The target was a PAAR repeat-containing protein from Burkholderiaceae.

Target sequence: MKRFDIVKGDTTTAGGVVQRGDSGDLLNGREQAYENDPVMCPACGSVGVIKCDGPRHSMTGPDGRQAALSDDLCICKCEPHPKLIASQSTSYTEV

Starting nanobody sequence: EVQLVESGGGVVQPGGSLRLSCAASGFTVSENAMYWYRQAAGIERELIASIFDDGDTGYVDSVKGRFTISRDNSENTMYLQMNSLRAEDTGLYYCAAVDLERLLSNYQPASLYWGQGTLVTVSS

This is the structural model for those sequences.
């Protein structure tokens, strides 16, 4: 099962948007996102954070945070928590 | 009490420019995340620009290259420079803010604070 890397600007199942990633870690010119990066969520009117969830190979960035993947959670005020949606299909982990 | 007050809206011809301001009180612009939203008639508010405490910025594609978000920390004020305005840019423009300490230090969701909006009309 493929899980795709998440970048700044990617969306969630509730219409949220990943607000930033690591400026030193670009995927096709967009910042790659990591656990605890902020996500704007319009459905509940809050800004949440990425929470890594589900099977993965460990991939940490320069500050030791785990790389975000498709279907990771946006921990905002929504119930249930929205899931991240990748905008690209070329960079992924097979799990 | 956090207050965000927008100003600088008005009527402008297509191709024109406006500079919006968002003066903050009870809230330090340089230590937090700040946003511009807009709302056209009959449409939900859309996020158009963001600026974080470290100066990192983001824009939606429809405004990239035309709009620039910035801030003046000594005036505790955020700005939106809008150039090459188009009829579809007409709407209410809101500033919004979030407490980054809650997000980045405590990893907890944070609600947005909102201004009351300033109207921008692009018409000939």
């Amino acid at each position: 099962m493929k899980r795709f890397d998440i970048v700044k600007g990617d969306t969630t199942t509730a219409g949220g948007v990943v607000q930033r990633g690591d400026s030193g870690d670009l995927l096709n010119g967009r910042e790659q996102a990591y656990e605890n990066d902020p996500v704007m969520c319009p459905a509940c009117g809050s800004v949440g954070v990425i929470k890594c969830d589900g099977p993965r190979h460990s991939m940490t960035g320069p500050d030791g945070r785990q790389a975000a993947l498709s279907d990771d959670l946006c921990i905002c005020k929504c119930e249930p928590h929205p899931k991240l949606i990748a905008s690209q299909s070329t960079s992924y982990t097979e799990v | 009490e956090v207050q965000l007050v927008e100003s600088g809206g008005g009527v402008v011809q297509p191709g024109g420019s406006l500079r919006l301001s968002c003066a903050a009180s009870g809230f330090t612009v340089s230590e937090n995340a700040m946003y511009w939203y807009r709302q056209a008639a009959g449409i939900e508010r859309e996020l158009i620009a963001s600026i974080f405490d470290d100066g990192d910025t983001g824009y939606v594609d429809s405004v990239k290259g035309r709009f620039t978000i910035s801030r003046d920390n000594s005036e505790n004020t955020m700005y939106l420079q809008m150039n090459s305005l188009r009829a579809e840019d007409t709407g209410l423009y809101y500033c919004a803010a979030v407490d980054l300490e809650r997000l980045l230090s405590n990893y907890q969701p944070a609600s947005l604070y909102w201004g009351q909006g300033t109207l921008v009309t692009v018409s000939s």

Every structure here was predicted and every outcome rests on a computed score for the interface, so nothing was measured.

The first step, Q108→G in the binder's CDR3 (numbered sequentially along the chain), gave a predicted loss. Q108 had only grazed the target's V47, yet with glycine there the binder could not be placed with confidence. So faint a contact hardly explained the result, though added loop flexibility may have mattered. The starting design remained the parent sequence.

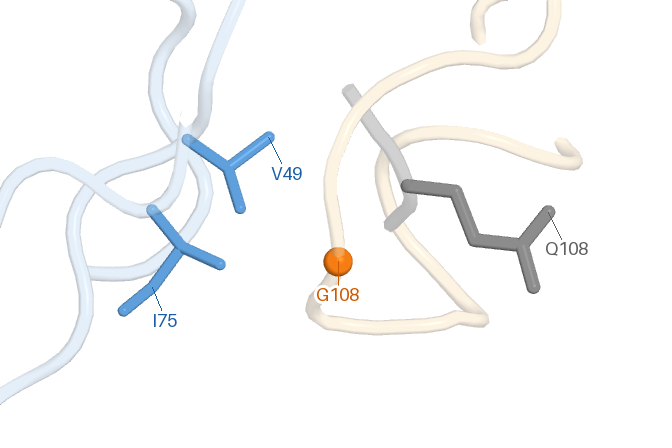
Q108→G near target V49 and I75, with the old side chain in gray, the new one in orange and target residues in blue. These views use one predicted model apiece and draw its polar contacts as dashes; only those that persist from model to model count as bonds in the text.

With D56→R in CDR2, predicted affinity was far lower. D56 had formed a salt bridge with the target's K8 while lying near the target's like-charged E31. Arginine might have suited that glutamate, but no reliable binding mode emerged, which suggested that pairing with the lysine mattered more.

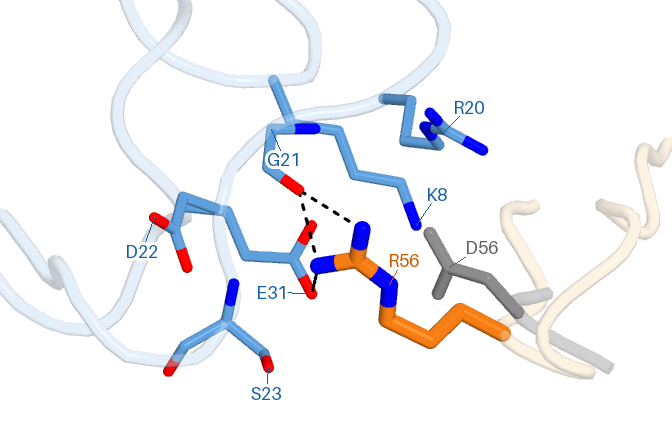
D56→R among target residues including K8, R20 and E31.

Y35→R in CDR1 was far inferior by the score. The tyrosine ring had rested against the target's M40, and the variant had no dependable placement. A charged guanidinium group was probably a poor substitute for an aromatic face beside the nonpolar methionine.

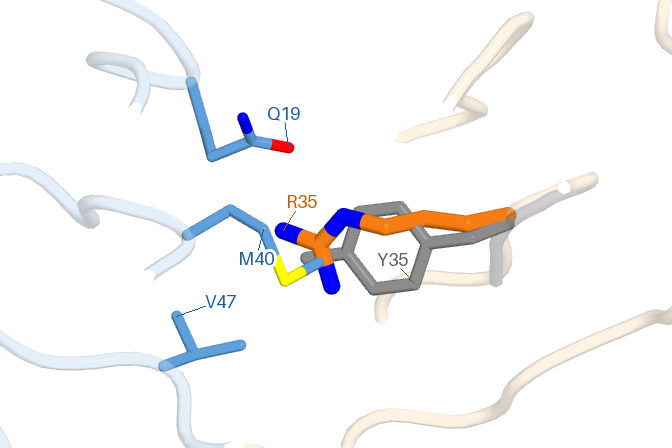
Y35→R laid onto the earlier design's pose, with target Q19, M40 and V47.

The CDR3 swap Y107→G brought a predicted gain and entered the parent sequence. Tyrosine had lain against the target's N36 and V49, whereas glycine only brushed those residues and I75. The reduced contact did not explain the improvement. Possibly the loop settled more easily without the bulky ring, or benefited from backbone angles that glycine readily adopts.

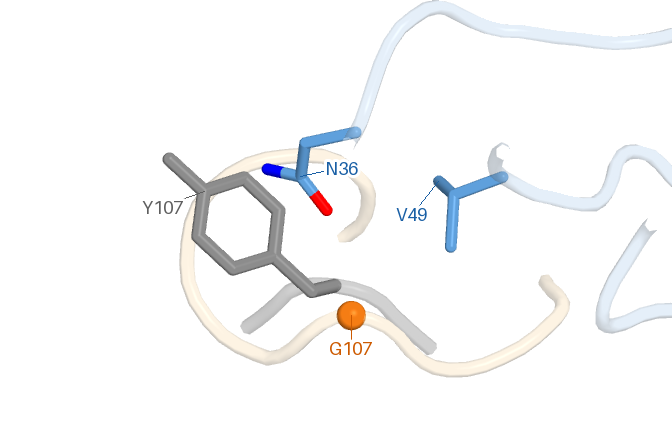
Y107→G beside target N36 and V49.

Q108→R left predicted affinity about the same and was not kept. Glutamine and arginine both skimmed the target's V47 and V49, and the new charge found no partner. A long polar side chain seemed to contribute little directly at this position.

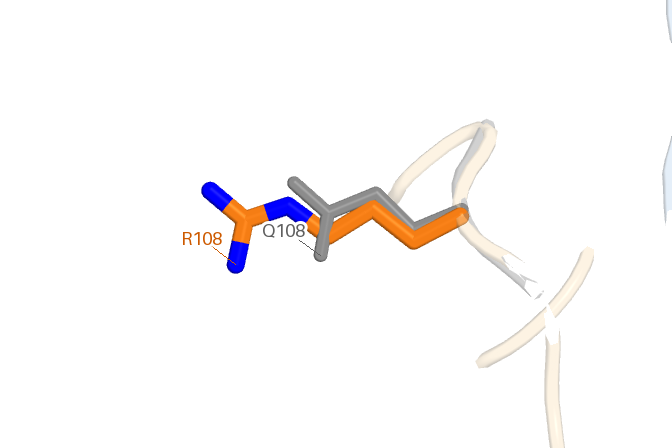
Q108→R, with no target residue close enough to be drawn.

Predicted affinity was higher after A110→V in CDR3, so valine was carried forward. Before and after the swap, this residue's backbone was hydrogen-bonded to the backbone of V47, in a target strand. With that bond unchanged, the contacts offered no clear cause for the gain.

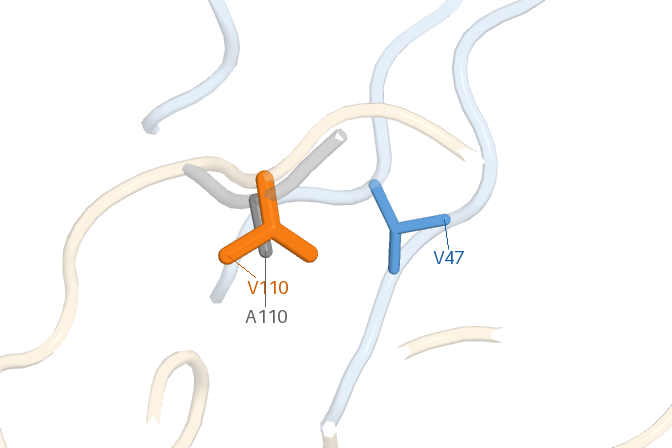
A110→V next to target V47.

The next step combined E31→D, D56→S and V110→A, and produced a large predicted loss. The binder's own E31, in CDR1, had made no consistent contact, while D56 had paired with the target's K8 and V110 had bonded to the backbone of the target's V47. The variant could not be positioned reliably. Removal of the salt bridge was a plausible cause, given D56→R, but the three swaps could not be separated.

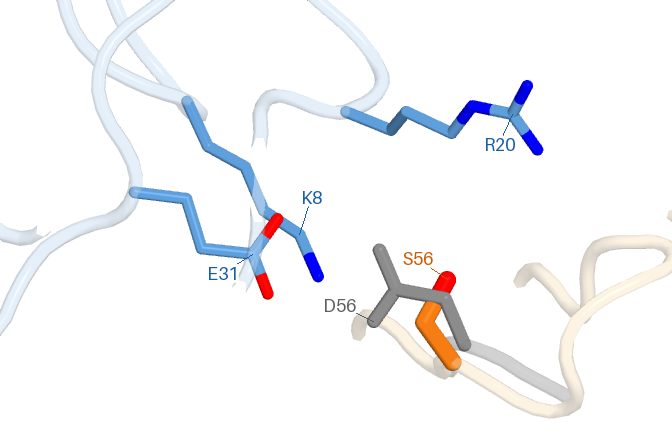
D56→S with target K8, R20 and E31.

Together, D54→M, G58→Y and Q108→G were superior by the score, and all three joined the parent sequence. In CDR2, M54 gave up the aspartate's salt bridge and only grazed the target's R20. Y58 laid its ring against the target's V17 and Q19, where glycine had merely brushed K8. In CDR3, G108 lightly met the target's V47, V49 and I75, whereas Q108 had held no steady contact in this background.

The neighbors adjusted too. The binder's S50 gained a hydrogen bond to target Q19, its D56 left target K8 and E31 to pair with R20, and its L112 lost contact with target M40. The new aromatic contact and the rearranged charges may both have helped, but no single swap could take the credit. Q108→G, unfavorable alone in the starting design, was at least tolerated in this company.

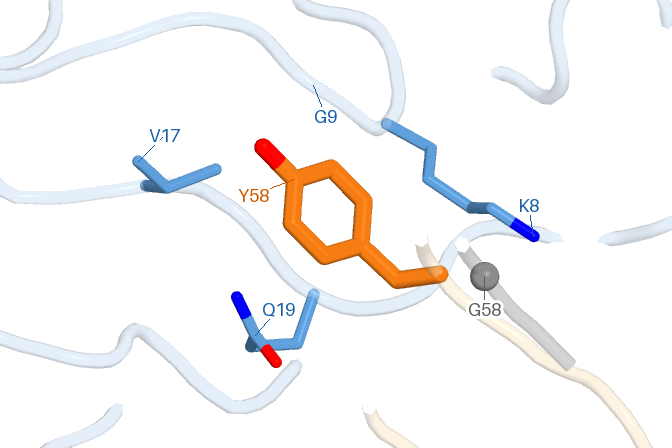
G58→Y with target K8, G9, V17 and Q19.

A large predicted loss followed from D56→L, L104→I and G108→A. Leucine at 56 forfeited the salt bridge to target R20 and barely reached G9. I104 lost the backbone hydrogen bond that L104 had made to target N36, and A108 kept only a faint touch on target V49.

The binder also shifted. Its F52 came away from the target's R20 and P38, its Y37 traded M40 for a hydrogen bond to the G45 backbone, and its Y35 picked up Q19 and V47. These new contacts evidently did not compensate. Suspicion again fell on the removal of D56, although this step did not isolate it.

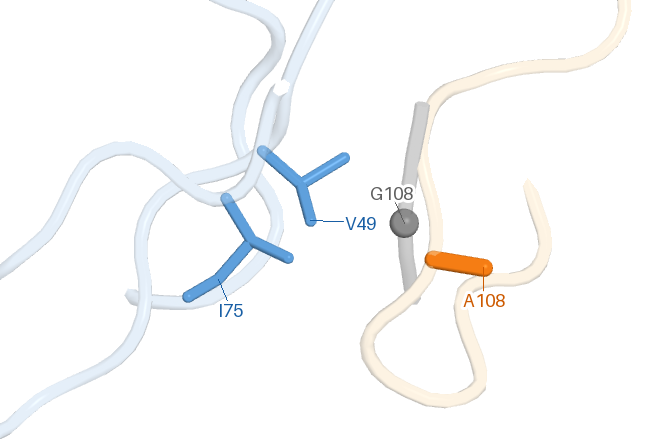
G108→A near target V49 and I75.

D53→S in CDR2 made predicted affinity far lower. D53 had formed a salt bridge with the target's R20, and without it no trustworthy complex was predicted. Serine can hydrogen-bond but carries no charge, and the binder's D56 was apparently not enough to hold that arginine alone.

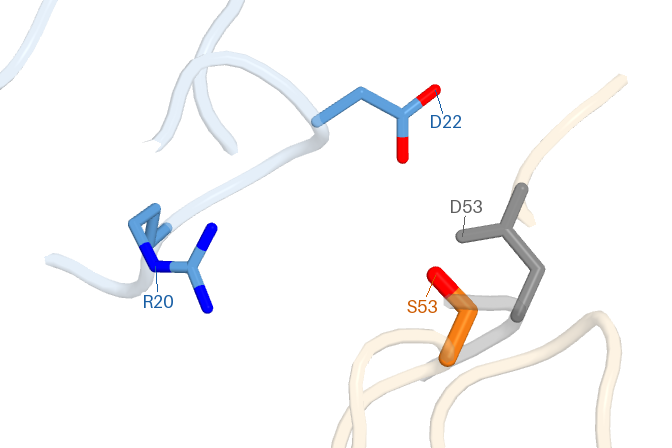
D53→S beside target R20 and D22.

By the score, P109→I in CDR3 was far inferior to the parent sequence. Isoleucine sat against the same target residues as proline, I75, C76 and K77, but the binder's L104 lost its backbone hydrogen bond to target N36. Proline's ring restricts the backbone, so it may have been shaping the loop in a way that another nonpolar residue could not.

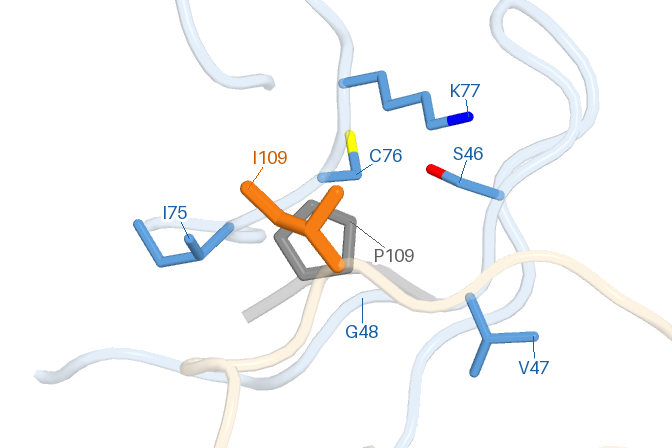
P109→I among target residues including I75, C76 and K77.

The swap V110→F caused a large predicted loss. The main-chain bond to target V47 survived and the binder's L112 regained target M40, but its L103 slipped off target G48. The large ring added no contact of its own and may have disturbed how the rest of CDR3 lay along the strand.

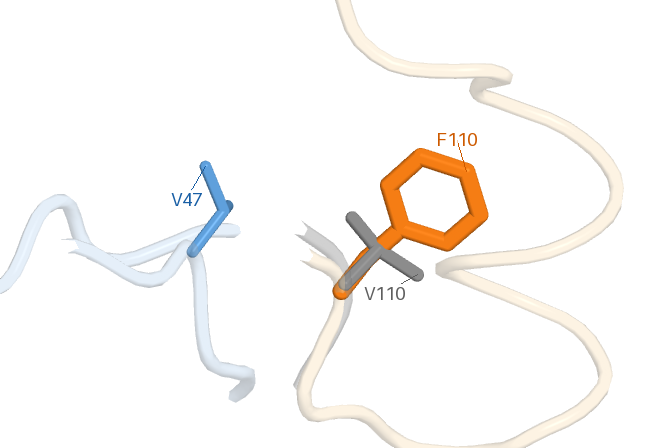
V110→F next to target V47.

When S50→K, V98→I and G107→S were made together, predicted affinity was much lower. The binder adopted a different pose altogether. Residue 50 exchanged its hydrogen bond to target Q19 for contact with S87, residue 98 moved from target V47 to V17, and residue 107 lost its light touches on target N36, V49 and I75. Each swap added bulk, so the original arrangement may have become too crowded, but the responsible change was unclear.

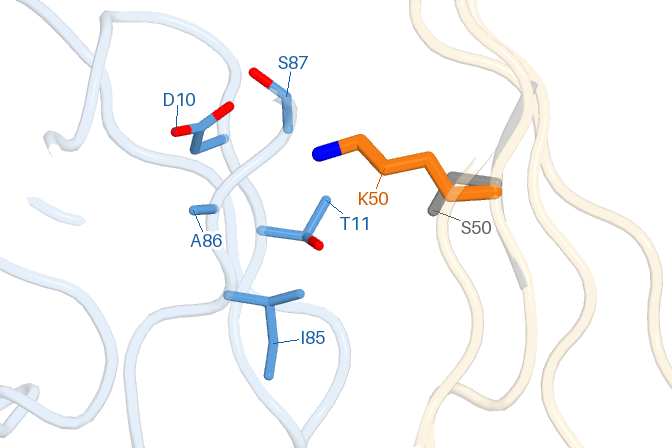
S50→K with the old binder laid onto the new pose, near target D10, T11, I85, A86 and S87.

L104→E in CDR3 made no appreciable difference to the score, and the parent sequence kept leucine. Glutamate preserved the backbone hydrogen bond to the target's N36. A bond made through the main chain can survive a sharp change in side-chain chemistry, which probably accounted for the tolerance.

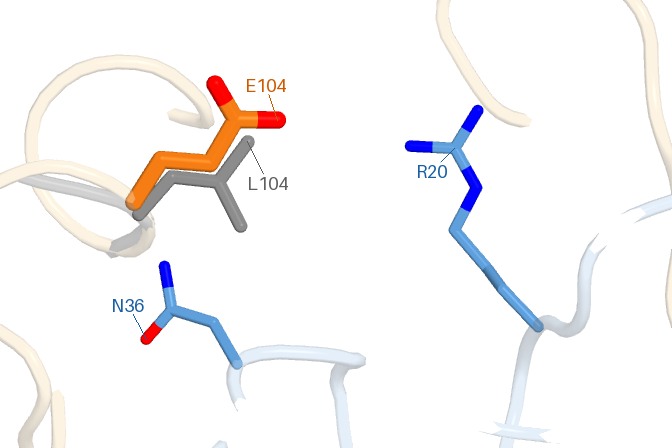
L104→E with target R20 and N36.

Y58→H led to a large predicted loss. Histidine leaned on the target's K8 instead of covering V17 and Q19 as tyrosine had. Elsewhere, the binder's L104 lost its bond to target N36, while its L112 recovered target M40. This single swap showed that position 58 mattered, and suggested that the smaller, more polar ring was a poorer match for that strand surface.

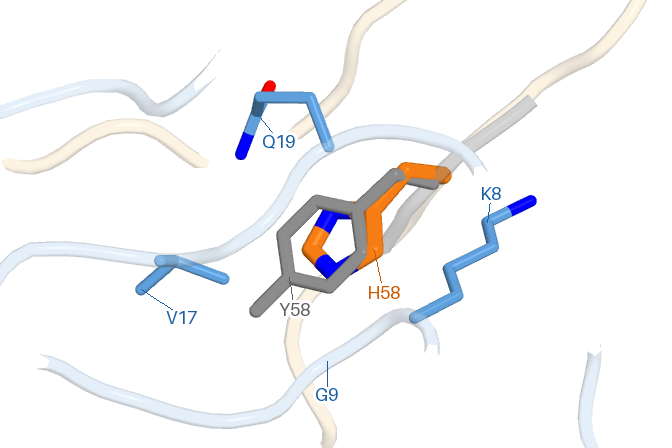
Y58→H with target K8, G9, V17 and Q19.

Made alone, V110→A gave a predicted gain, and alanine returned to the parent sequence. The backbone bond to target V47 persisted, and the binder's L112 again met target M40. That recovered contact may have helped, although it had also appeared in two much poorer variants. Since valine had been favored before the swaps at 54, 58 and 108, the preference between these small side chains seemed to depend on the surrounding sequence.

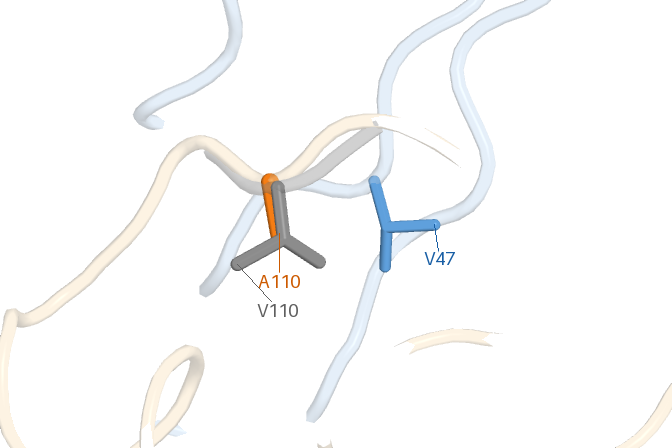
V110→A next to target V47.

Predicted affinity was essentially unchanged by L104→I, which was not retained. Isoleucine still rested on the target's N36, although the backbone hydrogen bond disappeared and the binder's L103 lost target G48. Neither contact therefore appeared indispensable, and their loss alone was unlikely to explain the earlier large drops.

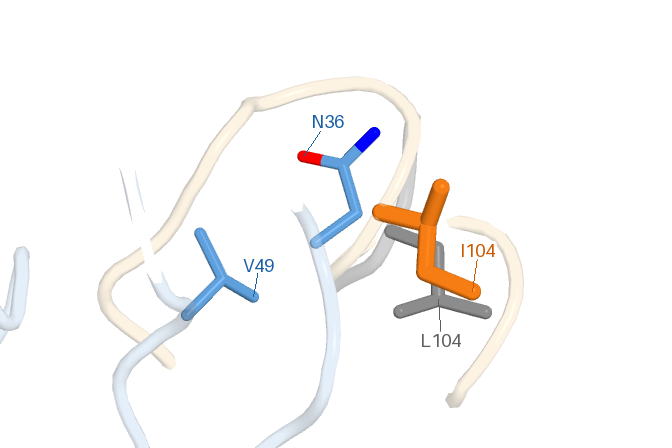
L104→I beside target N36 and V49.

At the same position, L104→P was far inferior by the score. Leucine had both touched and hydrogen-bonded to the target's N36, whereas the proline variant had no convincing placement. Because glutamate and isoleucine were tolerated, the likely problem was the backbone: proline lacks an amide hydrogen and limits the shapes a loop can take.

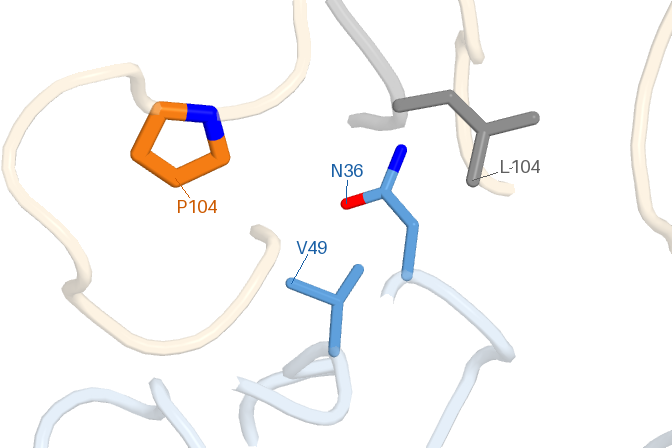
L104→P laid onto the earlier design's pose, with target N36 and V49.

F52→E in CDR2 resulted in a large predicted loss. The phenyl ring had spread across the target's Q19, R20 and P38, and with glutamate the binding mode became uncertain. Although an acid could in principle pair with R20, this spot seemed to need a broad nonpolar face, particularly with the binder's D53 and D56 already supplying negative charge nearby.

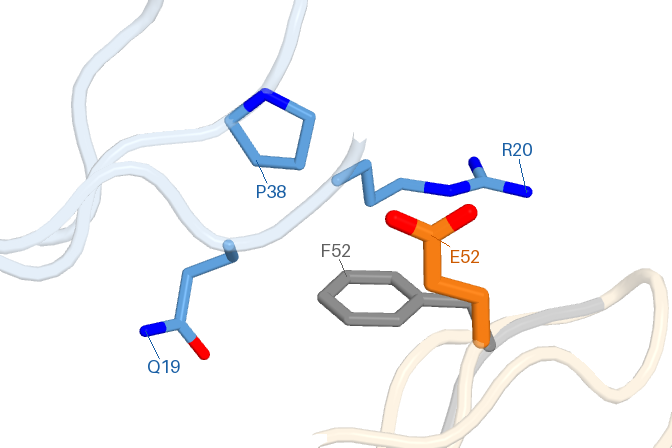
F52→E laid onto the earlier design's pose, with target Q19, R20 and P38.

The best design overall was the parent sequence left by the lone V110→A swap. It differed from the start by D54→M, G58→Y, Y107→G and Q108→G, had far higher predicted affinity, and formed a confidently modelled interface.

Final sequence: EVQLVESGGGVVQPGGSLRLSCAASGFTVSENAMYWYRQAAGIERELIASIFDMGDTYYVDSVKGRFTISRDNSENTMYLQMNSLRAEDTGLYYCAAVDLERLLSNGGPASLYWGQGTLVTVSS

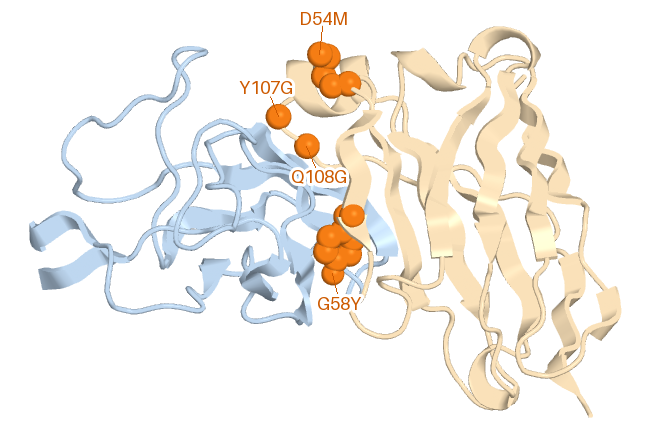
The final complex, with the target in pale blue, the binder in pale orange and the side chains that differ from the start as orange spheres.

The predictions favored a binder whose CDR2 combined acids with aromatic rings. Its D53 and D56 both paired with target R20, F52 covered target Q19, R20 and P38, and Y58 lay on target V17 and Q19. The binder's small polar S50 hydrogen-bonded to target Q19, and its T57 backbone to target K8. Around the target's M40, the favored side chains were aromatic or aliphatic, supplied by the binder's Y35, Y37, L47 and L112.

In CDR3, the predictions favored nonpolar V98, L103 and L112 against the target strand around V47, proline at 109 against target I75, C76 and K77, and S111 hydrogen-bonded to that lysine. Binder position 110 did best with a small side chain while its backbone bonded to target V47, and glycine was preferred to tyrosine at 107. Position 104, beside target N36, accepted leucine, isoleucine or glutamate.

The changes to avoid in the binder, by these predictions, were removing the acids at 53 or 56, replacing the rings at 35 or 52 with charged groups, putting histidine at 58 or a bulky ring at 110, giving up proline at 109, and introducing proline at 104.